# Tuning a nanobody against a Spo0A C-terminal domain

The starting design was a 126-residue nanobody set against a helical target, a sporulation initiation factor Spo0A C-terminal domain-containing protein from Oscillospiraceae.

Target sequence: MKNFEEIIAKIARENGTTPENVLREMQLAIDHAYDHHDKEAQKLWDMMSFKSDRPTPEEFIFQVAMMLDKNGSLH

Starting nanobody: QVQLQESGGGLVQAGGSLRLSCAASGNISTILVTGWYRQAPGKERELVASIFSDGPTYYADSVKGRFTISRDNAKNTVYLQMNSLKPEDTAVYYCAALDLRKLSLTGVGRDLYNYWGQGTQVTVSS

Modelled complex:
Amino acid sequence: MKNFEEIIAKIARENGTTPENVLREMQLAIDHAYDHHDKEAQKLWDMMSFKSDRPTPEEFIFQVAMMLDKNGSLH
Amino acid sequence: QVQLQESGGGLVQAGGSLRLSCAASGNISTILVTGWYRQAPGKERELVASIFSDGPTYYADSVKGRFTISRDNAKNTVYLQMNSLKPEDTAVYYCAALDLRKLSLTGVGRDLYNYWGQGTQVTVSS
Repeated sequence: MKNFEEIIAKIARENGTTPENVLREMQLAIDHAYDHHDKEAQKLWDMMSFKSDRPTPEEFIFQVAMMLDKNGSLH
Repeated sequence: QVQLQESGGGLVQAGGSLRLSCAASGNISTILVTGWYRQAPGKERELVASIFSDGPTYYADSVKGRFTISRDNAKNTVYLQMNSLKPEDTAVYYCAALDLRKLSLTGVGRDLYNYWGQGTQVTVSS
């Protein structure tokens, strides 16, 4: 996804790091959120579809974007 | 929704120290990075320091060795310890956070940081 790669590069540039490190940090943040989510967050995770037991950064961002396009907001 | 509350700014003499705090509240589970930015009158806003949720930190060259960013996860608070302050450090300091859930809304070419504090003034007298 073009926009995904451009977003990652922008984050890397702004924070003095590499795109590879940004992806690693994104995965860690997603994993922590998944492992420590509350009942309110469960609605988000229940709406997702991913290939493994956790979403990748691209899966997460893409699916959140799809949810927002349908409803205009995400809680 | 995330709220950021800065504190710890003030007036200090050159060579002195201040510690800024950025307390985060709300749904912070997907915050990727928190940063301190500053803006002096007539200048562009600049990154001072940032910290990823996993702990890696980054510093602007102008503050390396003098400033330290850290996080207390139990308090959901990010700190900026500012030592050896100089008059050129005088600015409004802003806390900002990037939330993974909001990235698709900001797109390429927009401000990536989704949440900003109100700012806290730091004034360093000579």

CDR3 laid leucines against the target's Ile7, Ile11, Met26, Ile30, Phe60 and Ile61, while CDR1 reached Ile11, Glu25 and Met26. CDR2 covered the target's Asn15 to Thr17, Glu25 and Leu28. The binder's Ser50 and Tyr113 both hydrogen-bonded to target Asn15.

All structures and outcomes here came from computer predictions, not measurements. Numbering is sequential along each chain and follows no antibody scheme. Changed residues always belong to the binder, and their contact partners to the target.

## 1. Positions 29 and 54

The first candidate had leucine in place of Ser29, which grazed Ala29 and Ala33, and lysine in place of Asp54, which lay against Leu28 near Glu25. Predicted affinity was higher, and it became the current lead. Leu29 packed on Ala33, and Lys54 on Leu28 and His32, although binder Ser104 and Val108 lost contacts with Ala65 and Glu6. Added nonpolar contact and relief of repulsion from Glu25 may both have helped.

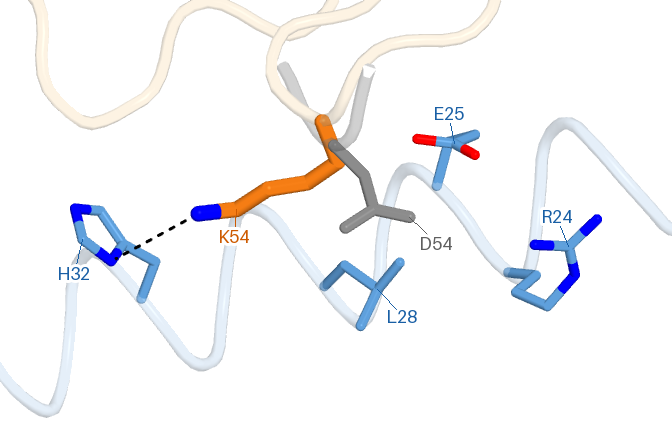
Lysine in place of Asp54 near target Glu25, Leu28 and His32, with the old side chain gray, the new one orange and target residues blue. Throughout, dashed lines are the polar contacts of just the one model drawn; only those that persist from model to model count as bonds in the text.

## 2. Positions 50 and 52

Proline went in place of Ser50, a hydrogen-bond partner of Asn15, and tyrosine in place of Phe52, which rested on Asn15, Thr17 and Glu25. The calculation strongly disfavored the pair and found no reliable pose. Proline cannot make serine's hydrogen bond, and tyrosine's hydroxyl may have crowded the site.

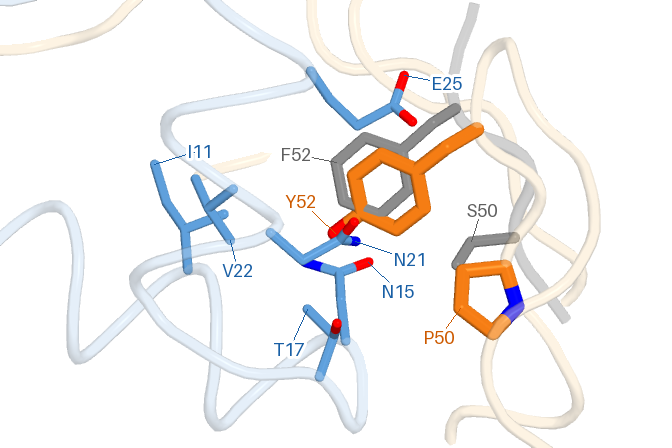
Proline in place of Ser50 and tyrosine in place of Phe52, near target Asn15, Thr17 and Glu25.

## 3. Positions 53 and 103

This candidate carried lysine in place of Ser53, which brushed Ala29, and histidine in place of Leu103, which packed on Ile7 and Ile61. It ranked far lower, with no dependable placement. A polar ring plausibly suited the isoleucines poorly, though the lysine could have contributed.

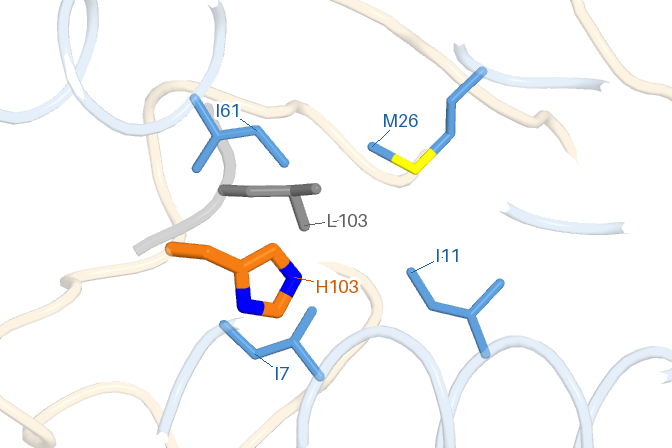
Histidine in place of Leu103, near target Ile7, Ile11, Met26 and Ile61.

## 4. Positions 54 and 105

Phenylalanine in place of Lys54, which touched Leu28 and His32, accompanied aspartate in place of Leu105, then against Ile61 and Phe62. Predicted affinity was much lower, and the pose was uncertain. Putting a carboxylate against nonpolar side chains was one likely cost.

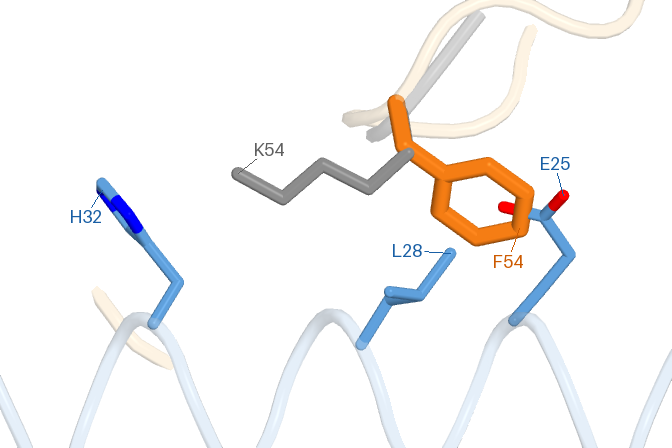
Phenylalanine in place of Lys54, overlaid on the current lead's pose, near target Glu25, Leu28 and His32.

## 5. Positions 52 and 104

Tyrosine in place of Phe52, over Asn15, Thr17 and Glu25, was paired with arginine in place of Ser104, which only skimmed Ile7. The combination was predicted to be very harmful, and no convincing complex formed. Either larger side chain might have lacked room.

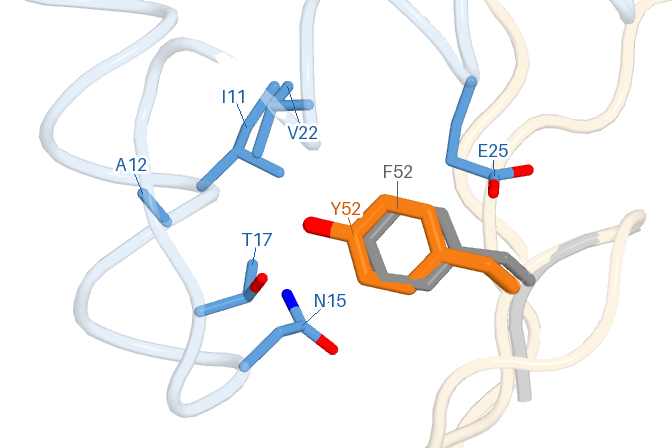
Tyrosine in place of Phe52, near target Ile11, Asn15, Thr17 and Glu25.

## 6. Positions 52 and 101

Here leucine stood in place of Phe52, on the same patch, and asparagine in place of Arg101, which lay along Leu44 and Phe60. The candidate was predicted to bind far more weakly. Leu52 kept Asn15 and Glu25 but lost Thr17, and Asn101 made only glancing contacts. Binder Ser53 and the Lys54 backbone gained hydrogen bonds to Glu25, while the Lys54 contact with His32 and the Tyr113 bond to Asn15 disappeared. The smaller side chains probably covered too little surface.

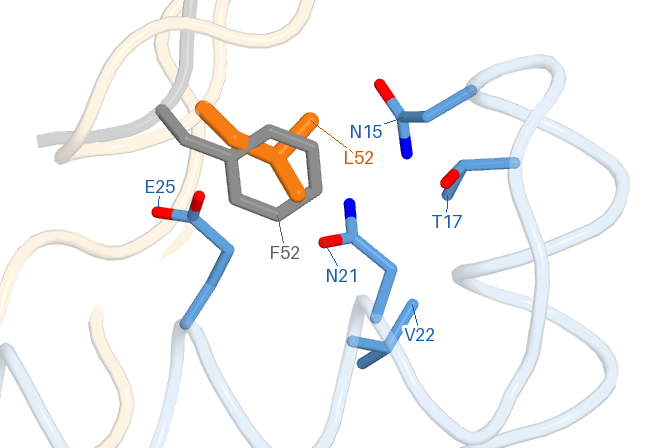
Leucine in place of Phe52, near target Asn15, Thr17, Val22 and Glu25.

## 7. Positions 58 and 100

The changes were methionine in place of Tyr58, which covered Asn15 and Gly16, and phenylalanine in place of Leu100, which sat among Met26, Ile30 and Phe60. The candidate ranked much lower and could not be placed with confidence. The ring may have been too bulky for leucine's niche.

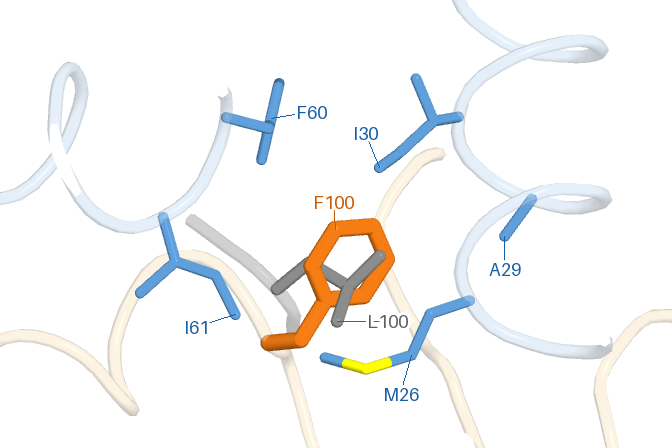
Phenylalanine in place of Leu100, near target Met26, Ile30 and Phe60.

## 8. Positions 53 and 112

Tyrosine was tried in place of Ser53, at the edge of Ala29, with glutamine in place of Leu112, which packed on Lys10 and Ile11. Predicted affinity was lower. Tyr53 packed on Ala29 and His32 and hydrogen-bonded to the latter, which binder Lys54 no longer touched. Gln112 kept only Ile11. Lost nonpolar packing may have outweighed the new contacts.

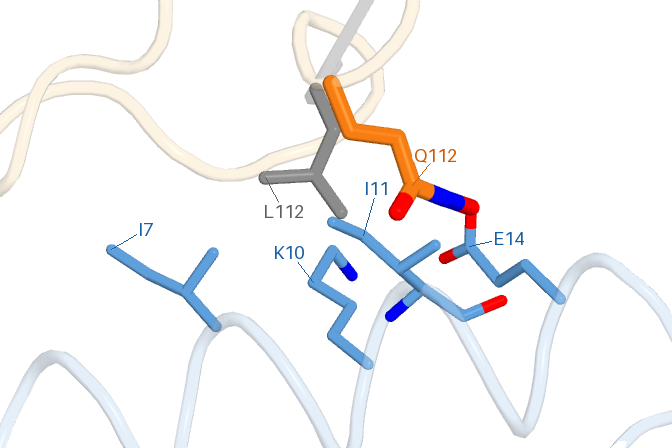
Glutamine in place of Leu112, near target Ile7, Lys10, Ile11 and Glu14.

## 9. Positions 52 and 108

This candidate combined tyrosine in place of Phe52, beside Asn15, Thr17 and Glu25, with leucine in place of Val108, which touched Ile7 and Lys10. It was heavily disfavored by the calculation and lacked a credible pose. Tyr52 had now accompanied this result with three different partners, making it the likelier cause.

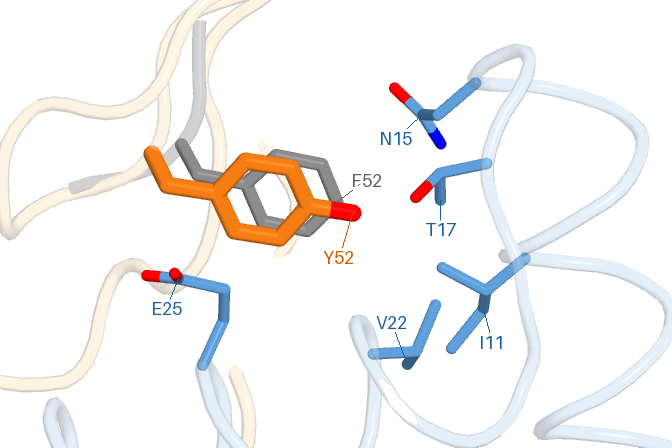
Tyrosine in place of Phe52, near target Asn15, Thr17, Val22 and Glu25.

## 10. Positions 29 and 100

Isoleucine went in place of Leu29, on Ala33, and threonine in place of Leu100, on Met26, Ile30 and Phe60. Predicted affinity was far lower, with no trustworthy arrangement. Short, polar threonine perhaps underfilled the site. With candidate 7, this suggested that position 100 needed leucine's particular shape.

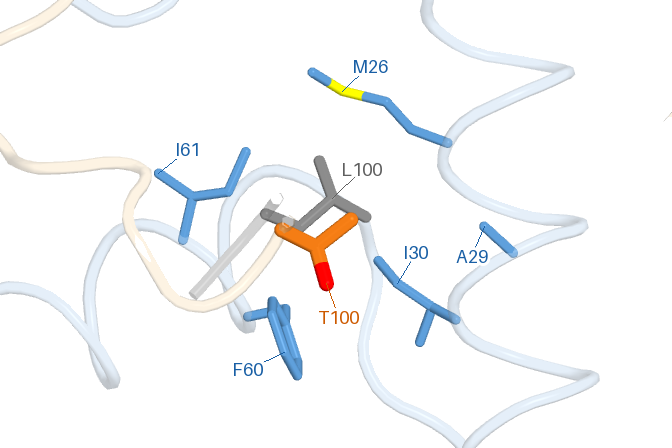
Threonine in place of Leu100, overlaid on the current lead's pose, near target Met26, Ile30 and Phe60.

## 11. Positions 54 and 104

Tryptophan in place of Lys54, a neighbor of Leu28 and His32, came with alanine in place of Ser104, lightly touching Ile7. The candidate ranked far lower and docked differently. Trp54 now met Ile7, while Ala104 packed on Phe60 and made a backbone hydrogen bond to Trp45. The large ring may have fitted the original site poorly.

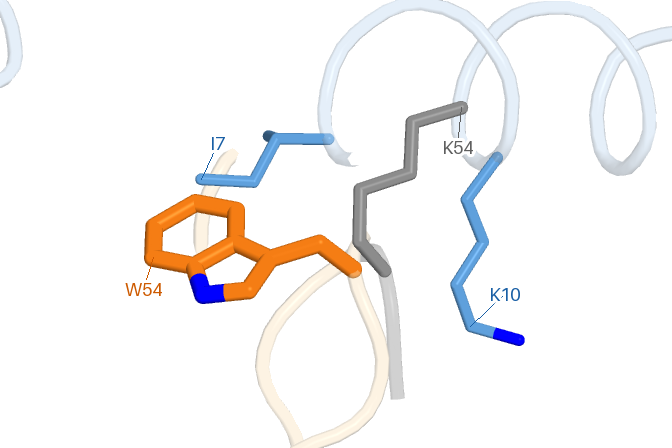
Tryptophan in place of Lys54, near target Ile7 and Lys10, with the earlier binder overlaid on this candidate's pose.

## 12. Positions 58 and 112

The next changes were tryptophan in place of Tyr58, over Asn15 and Gly16, and valine in place of Leu112, against Lys10 and Ile11. Together they were predicted to be harmless but no real gain, so the current lead stayed. Both kept the old contacts, and Val112 added Glu14. Binder Leu29 reached His36, while binder Asp111 came near the like-charged Glu14. Conserving each side chain's character probably preserved the fit.

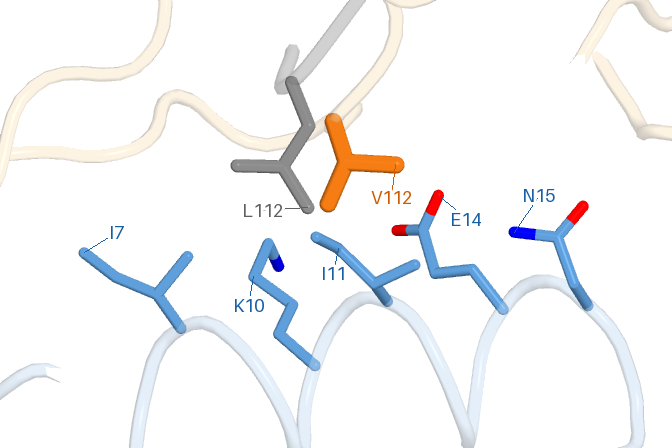
Valine in place of Leu112, near target Lys10, Ile11 and Glu14.

## 13. Positions 29 and 103

This candidate had tyrosine in place of Leu29, on Ala33, and phenylalanine in place of Leu103, on Ile7 and Ile61. It was predicted to bind more weakly. Tyr29 kept Ala33, Phe103 added Ile11 to the old contacts, and binder Leu100 gained Ile61. The contacts did not explain the decline.

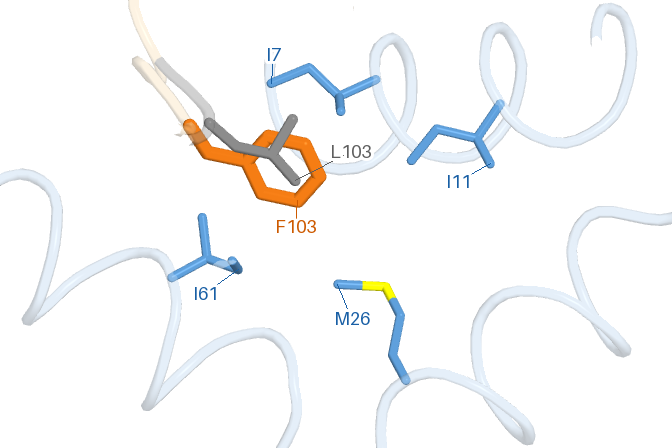
Phenylalanine in place of Leu103, near target Ile7, Ile11, Met26 and Ile61.

## 14. Positions 30 and 105

Asparagine in place of Thr30, which grazed Ala33 and Phe60, was joined by serine in place of Leu105, which packed on Ile61 and Phe62. The calculation disfavored the pair. Asn30 remained peripheral and Ser105 merely brushed Asn3, though binder Ser104 regained Ala65. As in candidate 4, losing leucine's nonpolar surface was a plausible cause.

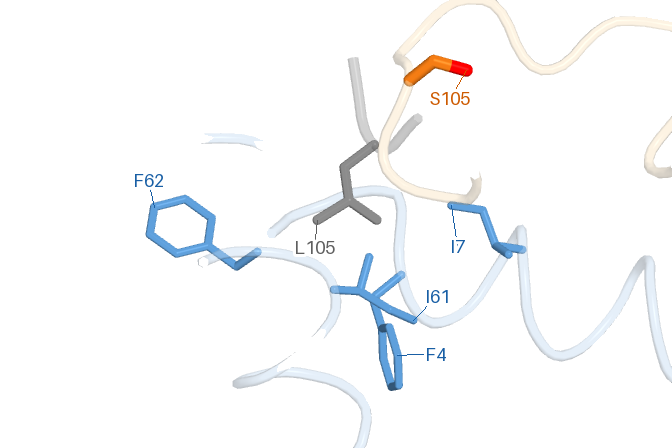
Serine in place of Leu105, near target Phe4, Ile7, Ile61 and Phe62.

## 15. Positions 58 and 113

Asparagine went in place of Tyr58, which lay on Asn15 and Gly16, and aspartate in place of Tyr113, which hydrogen-bonded to Asn15. The candidate ranked higher and became the current lead. Asn58 touched only Asn15, Asp113 made no lasting contact, and the backbone of binder Arg110 gained a hydrogen bond to Lys10. CDR3 may have settled better, but the contacts did not clearly account for the gain.

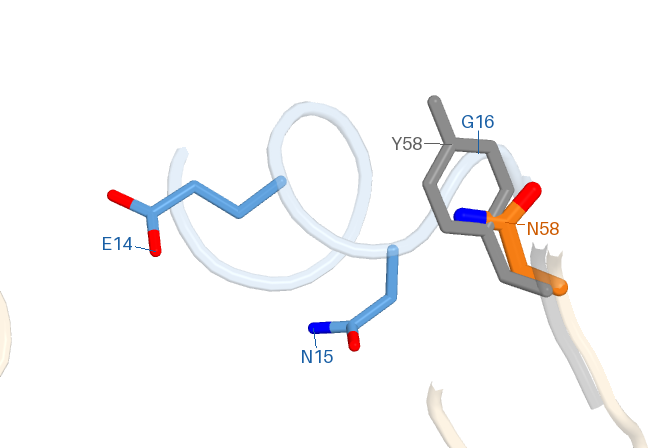
Asparagine in place of Tyr58, near target Glu14, Asn15 and Gly16.

## 16. Positions 32 and 52

Histidine was put in place of Leu32, which packed on Ile11, Glu25 and Met26, and tyrosine in place of Phe52, which now touched Ile11 as well as its earlier partners. The changes were predicted to be very harmful, leaving no reliable pose. Both brought polar groups near Ile11, probably at a cost.

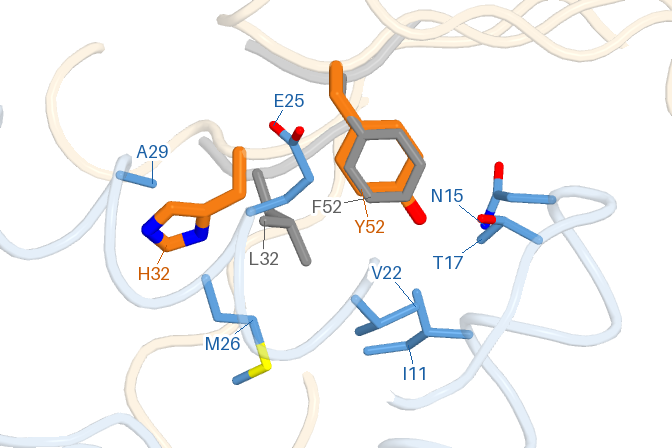
Histidine in place of Leu32 and tyrosine in place of Phe52, overlaid on the current lead's pose, near target Ile11, Asn15, Glu25 and Met26.

## 17. Positions 50 and 101

This candidate had lysine in place of Ser50, bonded to Asn15, and histidine in place of Arg101, which packed on Phe60 and hydrogen-bonded to the His75 backbone. Predicted affinity was much lower, and the placement was doubtful. Lysine may have been too long for serine's space, and histidine too short to match arginine's reach.

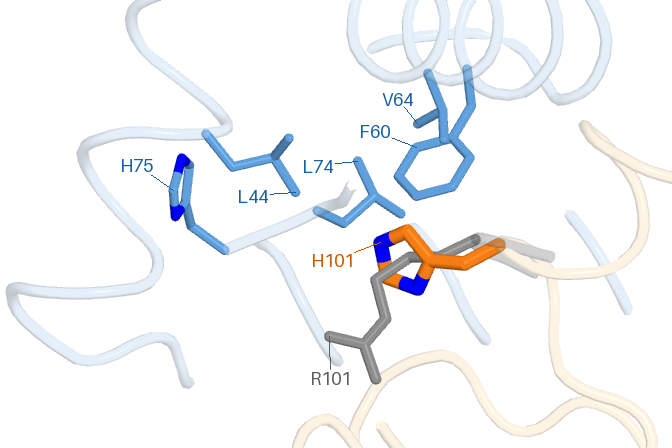
Histidine in place of Arg101, near target Leu44, Phe60 and His75.

## 18. Positions 54 and 113

Leucine in place of Lys54, against Leu28 and His32, was combined with tyrosine in place of Asp113, which had no stable partner. The candidate ranked far lower, without a dependable pose. Tyr113 had been present in earlier leads, so suspicion fell on Leu54, which removed the positive charge near Glu25.

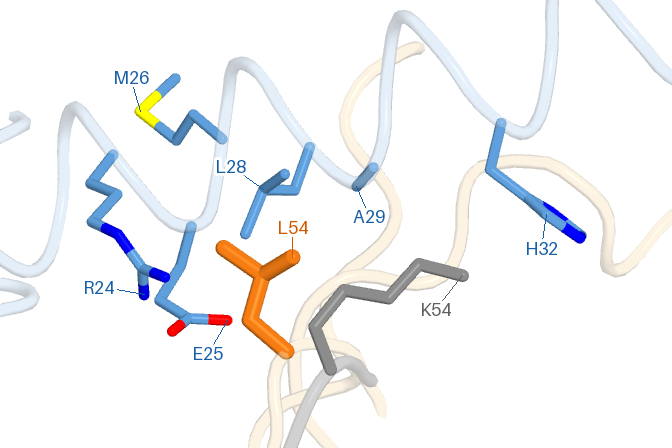
Leucine in place of Lys54, overlaid on the current lead's pose, near target Glu25, Leu28 and His32.

## The final design and what the target wants

Candidate 15 was the best overall, carrying Leu29, Lys54, Asn58 and Asp113. It ranked far above the start, and its predicted interface was moderately confident.

Final nanobody: QVQLQESGGGLVQAGGSLRLSCAASGNILTILVTGWYRQAPGKERELVASIFSKGPTNYADSVKGRFTISRDNAKNTVYLQMNSLKPEDTAVYYCAALDLRKLSLTGVGRDLDNYWGQGTQVTVSS

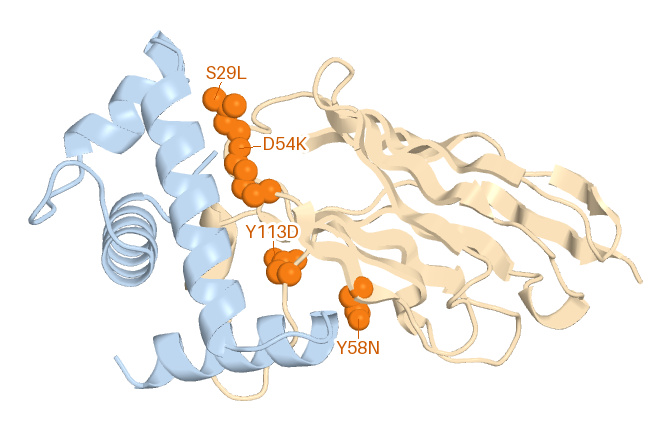
The final complex, with the target pale blue, the binder pale orange and side chains that differ from the start as orange spheres.

Because changes came in pairs, single-position preferences remained inferences. The predictions favored leucines at binder positions 32, 100, 103 and 105, covering the target's nonpolar face from Ile7 and Ile11 through Met26 and Ile30 to Phe60, Ile61 and Leu68. They also favored keeping small, hydrogen-bonding Ser50 at target Asn15, Phe52 over Thr17 and Glu25, and long Arg101 against Phe60.

Around that core, the calculation preferred binder Leu29 on target Ala33, Lys54 near Glu25, and a nonpolar residue at 112 against Ile11. Small polar residues at 58 and 113 were favored together over the original tyrosines. The changes to avoid, on these predictions, were tyrosine at 52, hydrophobic residues at 54, and polar or aromatic replacements for the core leucines.